# Substitutions in a minibinder against nicotinamide-nucleotide amidase

The target is nicotinamide-nucleotide amidase, an enzyme that deamidates nicotinamide mononucleotide during NAD recycling. The site combines an exposed helix face with neighbouring strands and loops, and the binder is a helical protein of 68 residues. All structures and binding outcomes here come from computation, not experiment.

Target sequence: MTDFDARSTELVQRIAAALAAKSARLAVAESCTGGWIAKALTDQPGSSAWFGYGFVTYSDEAKQALLGVSAETLAVRGAVSTDVAEQMATGARLASAAEIAVAVTGIAGPGGGTADKPVGTVCFAWAGPGVQLISQVQRFSGDRDAVRRQGVIAALEGVLVQLTAP

Starting binder sequence: SDLEGMSKLQLILLIWDLFRILFKAGVKNASDPRLYREIYRHLRRMSAEEIAEVAREVERIVEERLSQ

Backbone model:
Amino acid sequence: MTDFDARSTELVQRIAAALAAKSARLAVAESCTGGWIAKALTDQPGSSAWFGYGFVTYSDEAKQALLGVSAETLAVRGAVSTDVAEQMATGARLASAAEIAVAVTGIAGPGGGTADKPVGTVCFAWAGPGVQLISQVQRFSGDRDAVRRQGVIAALEGVLVQLTAP
Amino acid sequence: SDLEGMSKLQLILLIWDLFRILFKAGVKNASDPRLYREIYRHLRRMSAEEIAEVAREVERIVEERLSQ
């Protein structure tokens, strides 16, 4: 079992327990991770009790159509931005009626980077519980697969932080 | 509740949470994707001030419902 598999499993077990304690549900909005967060969550037996919606919005059009991300924000800030991540997480939260949502949008590579947003740039947002709305940017190293794996772990870590915050 | 200092997206989250309180009290389930898309589309075109006024009105309605 890889370090990623072990860490992912541990995080999901703790998330499942925290969601159960709050009678809460989690939704995900994924771009660069391609559905991997939803896969990690659903690897946990019984996950249908707390996970019902995963949105893979791999195109700007999908972000707009499924999650209500604004065309203006995409044009002005780009898809890989905390502004878009926040809108993705908010949209996922509302569309699913979940108590918390996480969004991930980034540049896994090997192409697609710019000077301002190099390959490895991944933006996150967590919407909930309640009116909590947190976002961040990370710069991950490694190849396409490594960036995506780190994105999955960071997304899950942030969910747990939001669920266990005082 | 102090709505000043909340971002536009935070106000939208608040409105949705308040709607869910009303829906648990016997109104239709707010998780309908068609309802969500219509409401979110309208809210995101509003100013933060306009959204805050909607949030205040929904809070008032929720308080009235819960006191009955």

In the starting model, L9, I12, L13 and W16 of binder helix 1 cover a patch that includes target T90, L94, V131 and L133. Binder D17 and R20 form salt bridges with target R93 and E99, respectively. From binder helix 2, Y36 and Y40 rest on target L94, and R44 hydrogen-bonds to the backbone of target G68.

Each variant is made from, and compared with, the reference: the best design so far, initially the starting binder. All substitutions are in the binder.

1. Y40D, L43E and I51L together appear highly detrimental to predicted binding. Y40 in helix 2 lies against target G68 and L94, while L43 and I51 (helix 3) make no steady target contact. The variant has no reliable pose. Aspartate may suit the nonpolar patch poorly, and a charge at position 43 could disturb the binder's fold, but these effects cannot be separated.

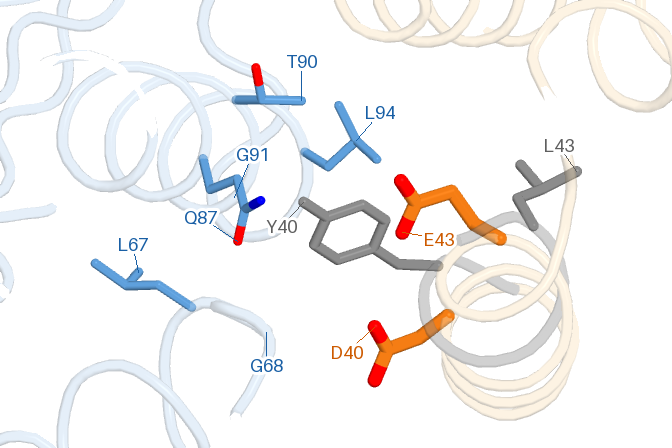
Y40D and L43E laid onto the reference pose near target G68 and L94, with old side chains gray, new ones orange and target residues blue. Here and below, any dashes link polar atoms that lie close in one sampled model; the text follows the consensus of the predictions, so the two can differ.

2. Y40R is worth a look, because it impairs predicted binding on its own. A flexible, charged side chain replaces the ring beside target G68 and L94, and the binder's placement becomes uncertain. This suggests that the spot prefers an uncharged, aromatic surface.

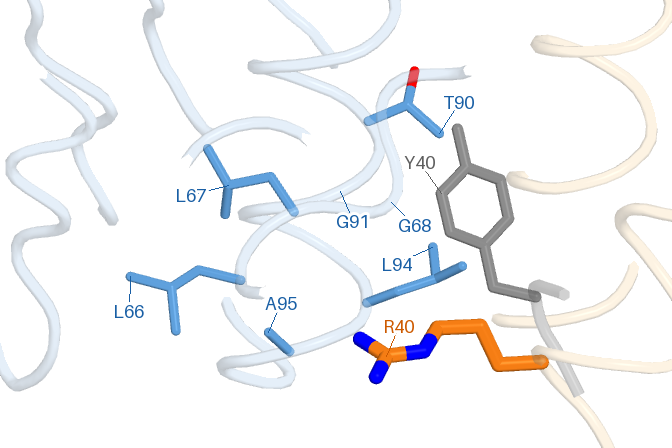
Y40R beside target G68, T90, G91 and L94.

3. M6F, S7G and L9V in the binder likely make it a far poorer binder than the reference. In the loop before helix 1, M6 contacts target V131 and S7 grazes target L133, while L9 fits against target E86, Q87, T90 and L133. No dependable pose remains. Valine's shorter reach or glycine's flexibility could contribute.

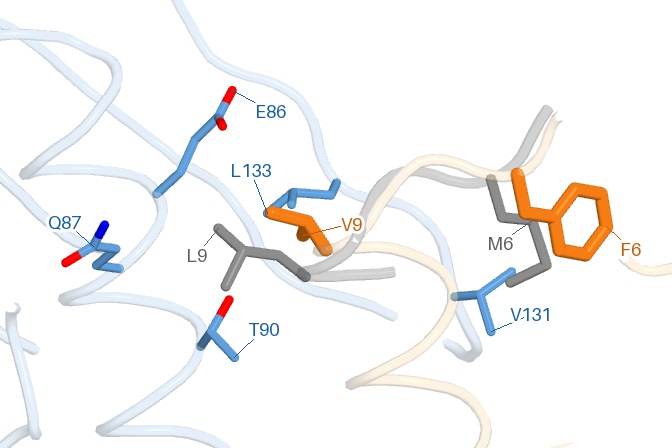
L9V and M6F laid onto the reference pose near target E86, T90, V131 and L133.

4. Should L9I, Q10Y and R20D be made, recognition of the target is predicted to deteriorate sharply. Besides altering the L9 contact, these helix 1 substitutions replace Q10, which hydrogen-bonds to the backbone of target V131, and R20, which pairs with target E99. The variant cannot be placed reliably, though repulsion between D20 and target E99 is one plausible cost.

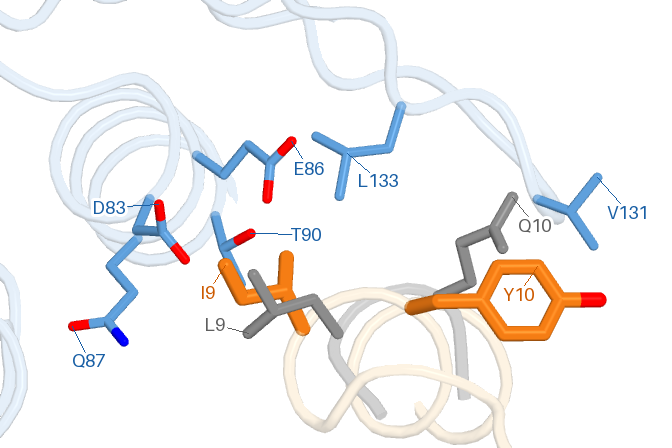
L9I and Q10Y near target Q87, T90, V131 and L133.

5. The combination of L9K, L13E and D17A is likely a major setback. In the reference, L13 nestles among target T90, R93, A127 and V131. The variant, which has no clear pose, puts charges in place of both leucines and removes the acidic partner of target R93. Any of these could undermine helix 1's hold.

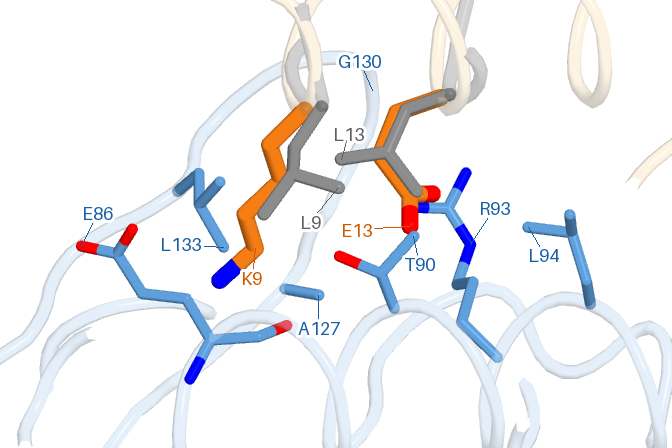
L13E and L9K laid onto the reference pose near target E86, T90, R93 and L133.

6. L13W, P33V and Y36L appear very harmful to modelled binding. In helix 2, Y36 covers target L94 and A95, and P33 has no steady contact. Tryptophan may be too bulky for the space L13 fills, but without a trustworthy pose or separate variants this remains an inference.

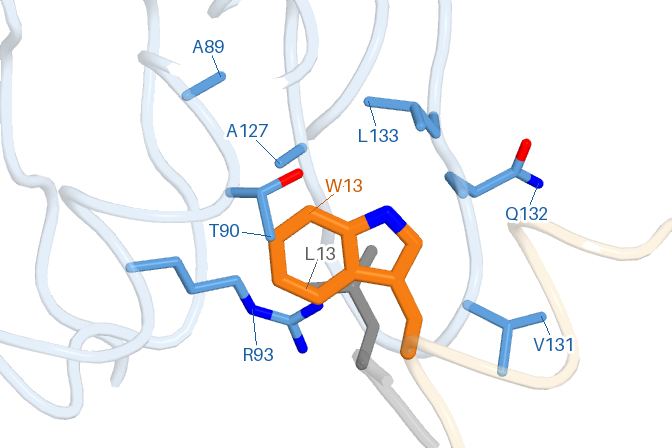
L13W among target T90, R93, A127 and V131.

7. R20V merits a look, because it weakens predicted binding. R20 forms a salt bridge with target E99 and a hydrogen bond to the backbone of target A97, although it also lies near the like charges of target R25 and R93. Valine's side chain can make neither bond and is less suited to a helix. Either could explain why the variant has no settled pose.

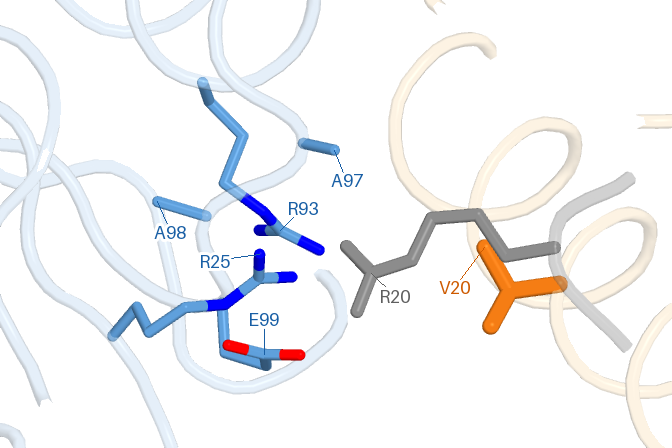
R20V near target R25, R93, A97 and E99.

8. With L13D, the design is likely a far poorer binder than the reference. No convincing pose survives the replacement of the leucine that meets target T90, R93, A127 and V131. Burying a carboxylate there probably costs more than the nearby target arginine could repay.

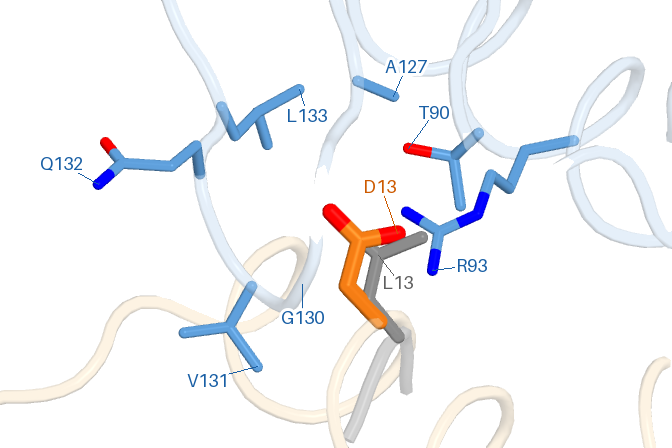
L13D laid onto the reference pose among target T90, R93, A127 and V131.

9. Should S31A be made, recognition of the target is predicted to improve. S31, in the loop between helices 1 and 2, only brushes target Y53, and alanine has no steady contact, so the local contacts do not explain the gain. S31A is carried forward. In this new reference, Y40 lies against target L67, G68, T90, G91 and L94.

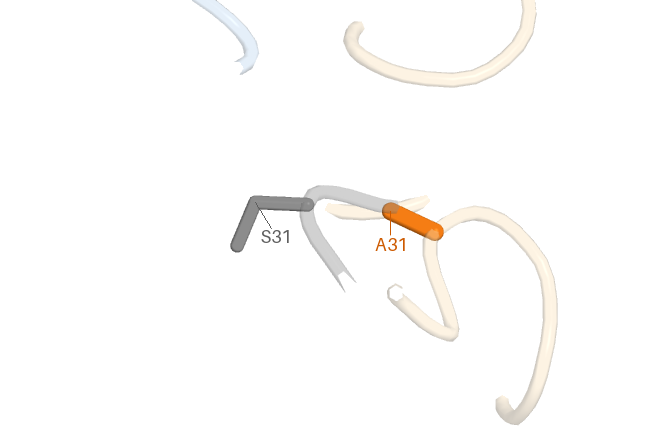
S31A with the old binder laid onto the new pose and no target residue close enough to be drawn.

10. Q10E with A30V and Y40F is likely a setback. E10 loses glutamine's hydrogen bond to the backbone of target V131, and F40 keeps only the contact with target L94. Loop position 30 has no steady contact before or after. Elsewhere, R20 loses its bond to target A97, and Y36 leaves target L94 and A95. The loosening is widespread and cannot be assigned to one substitution.

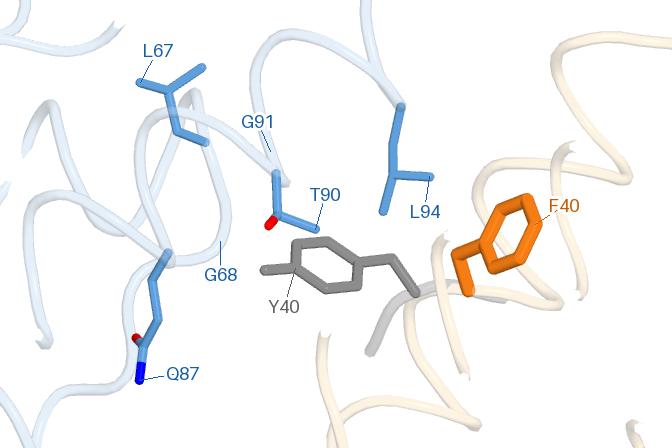
Y40F beside target L67, G68, G91 and L94.

11. L9M, Y40P and R44K appear strongly detrimental to computed binding, and leave no reliable pose. R44 only skims target G68 and S70 in this reference, whereas L9 and Y40 both pack broadly around target T90. Proline is a reasonable suspect, since it removes the aromatic ring and can distort helix 2, but its effect is not isolated.

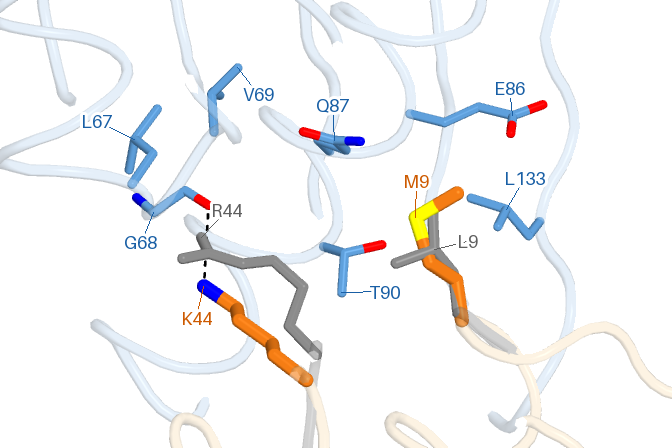
L9M and R44K near target G68, E86, Q87 and L133.

12. The set L9F, Y36T and Y40R is worth a look, because it greatly impairs predicted binding. It replaces both tyrosines on target L94 and enlarges the residue facing target T90 and L133. The binder's position becomes uncertain. The result agrees with Y40R alone, and the other substitutions may add to the damage.

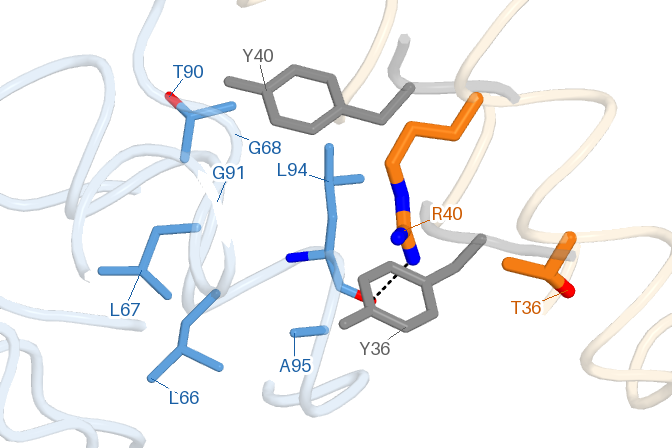
Y40R and Y36T near target G68, L94 and A95.

13. S7T, L9I and L14I likely give a much poorer binder than the reference. S7 and L9 adjoin target L133, and L14 in helix 1 rests on target V131. Although the substitutions are conservative, no dependable pose emerges. Threonine and isoleucine branch close to the backbone, so shape or helix preference may matter here as well as hydrophobicity.

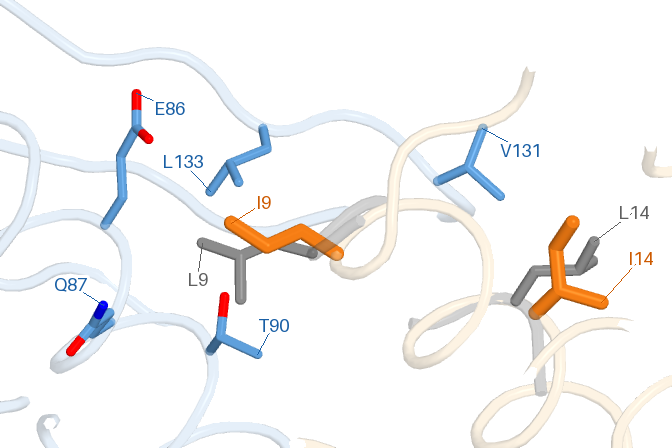
L9I and L14I near target T90, V131 and L133.

14. Should L9I, L13M and L14F be made, recognition of the target is expected to deteriorate. I9 retains target T90 and L133 but loses target E86 and Q87. M13 loses target T90, while F14 stays on target V131. Q10 also slips off target L133, and Y40 off target G91. The new side chains are all hydrophobic, yet together they seem to fit less closely than the leucines.

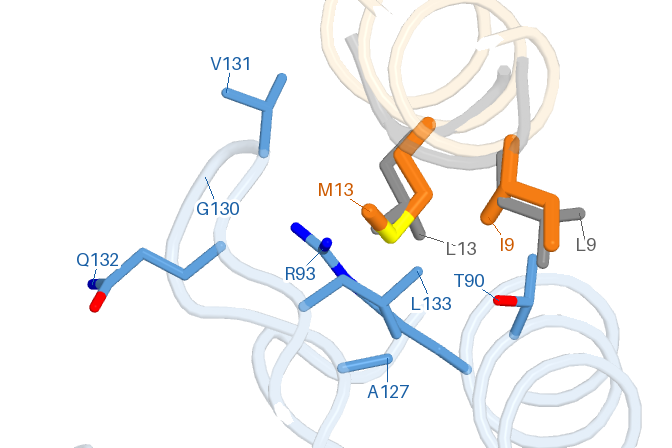
L13M and L9I near target T90, R93, V131 and L133.

15. L9T with Q10R and Y36R is likely a step backward. T9 keeps only target T90, R10 has no steady contact, and position 36 moves from target L94 and A95 to target A97. The pose shifts: L13 trades target T90 and A127 for target L94, Y40 gains target A95, and M6 leaves target V131. Weaker anchoring at the start of helix 1 may allow this slide.

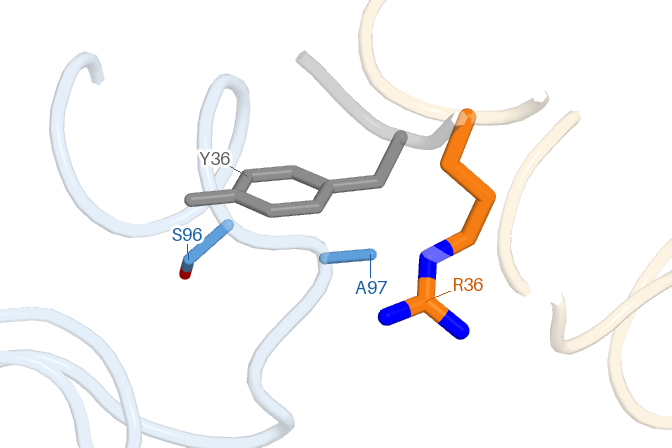
Y36R near target S96 and A97, with the old binder laid onto the new pose.

16. R20Q, Y36G and R44Q appear highly beneficial to predicted binding. Q20 gives up the salt bridge with target E99 and only grazes target A97, but it also removes a positive charge near target R25 and R93. G36 hardly reaches target L94, while binder R37 now rests on target A95. Q44 hydrogen-bonds to the backbone of target G68. Less repulsion, more room for helix 2 and the hydrogen bond could each contribute. Despite the R20V result, arginine at position 20 is dispensable in this combination. All three substitutions are carried forward.

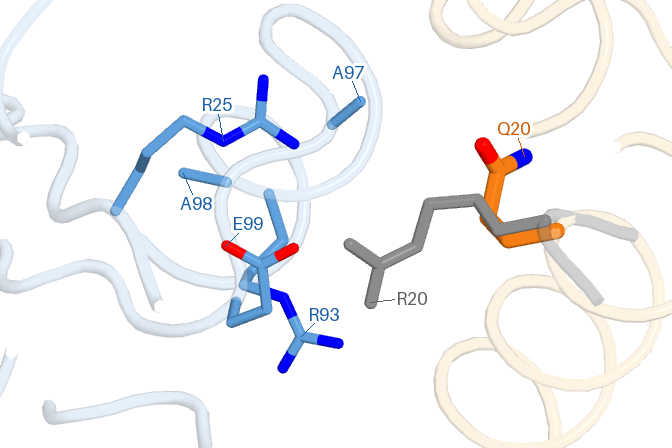
R20Q near target R25, R93, A97 and E99.

17. The set W16A, Q20A and Y40F is worth a look, because it improves predicted binding. W16 lies on target L94 and A97, whereas A16 meets target R93 and L94, and A20 reaches target E99. F40 loses tyrosine's hydrogen bond to the backbone of target Q87 and its contact with target L67, but covers target G68, Q87, T90, G91 and L94. I12, L13 and F19 gain contacts with target T90, L133 and L94, respectively, while Q10 leaves target L133 and R37 leaves target A95. Smaller side chains may let helix 1 settle closer. Y40F also occurs in variant 10, so its own effect is unclear. All three substitutions are carried forward.

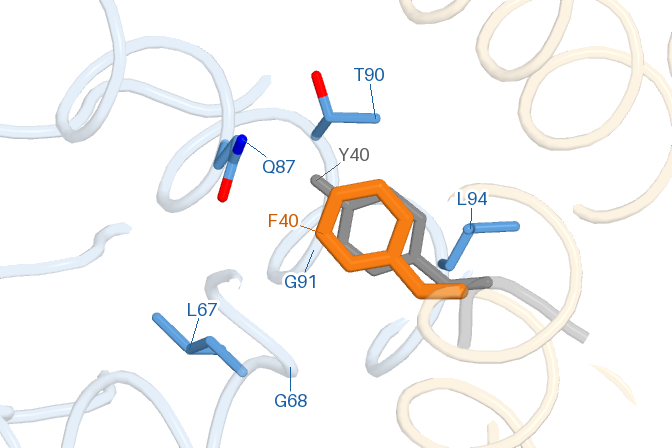
Y40F beside target G68, Q87, T90, G91 and L94.

18. I12H in the binder likely makes it far poorer than the reference. I12 in helix 1 sits against target T90 and L94, which histidine scarcely touches. L13 also loses target R93 and A127, and P33 loses target A95. A new hydrogen bond from D17 to the backbone of target V131 does not compensate. The polar ring probably cannot reproduce isoleucine's nonpolar fit.

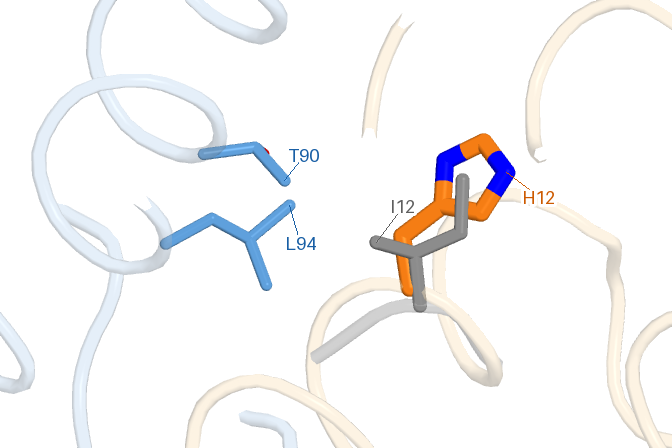
I12H beside target T90 and L94.

The best design overall is variant 17, which is predicted to bind far better than the start and has a confidently modelled interface. Relative to the start, it carries W16A, R20A, S31A, Y36G, Y40F and R44Q.

Final binder sequence: SDLEGMSKLQLILLIADLFAILFKAGVKNAADPRLGREIFRHLQRMSAEEIAEVAREVERIVEERLSQ

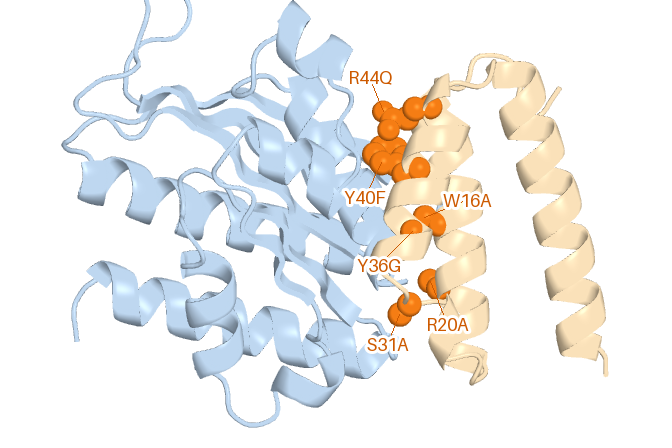
The final complex, with the target pale blue, the binder pale orange and side chains that differ from the start as orange spheres.

## What this target wants from a binder

The predictions favor a closely fitted nonpolar face over target T90, L94, A127, V131 and L133, supplied by leucines at binder positions 9, 13 and 14 and isoleucine at 12. They also favor an aromatic ring, tyrosine or phenylalanine, at binder position 40, over target G68, G91 and L94. Single substitutions support the importance of positions 12, 13 and 40, while the evidence for 9 and 14 comes only from combinations.

Around this core, the favored design pairs binder D17 with target R93 and hydrogen-bonds binder Q44 to target G68 and Q87. Binder K24, D32, R37 and R41 also bond to the target backbone, though none is varied. Alanine is favored over serine at binder position 31, and small residues at 16, 20 and 36 do well in combination with other substitutions.

The predictions disfavor aspartate at binder position 13, histidine at 12, arginine at 40 and valine in place of arginine at 20. Every combination that replaces binder L9 also fares worse, even when the replacement is another hydrophobic side chain.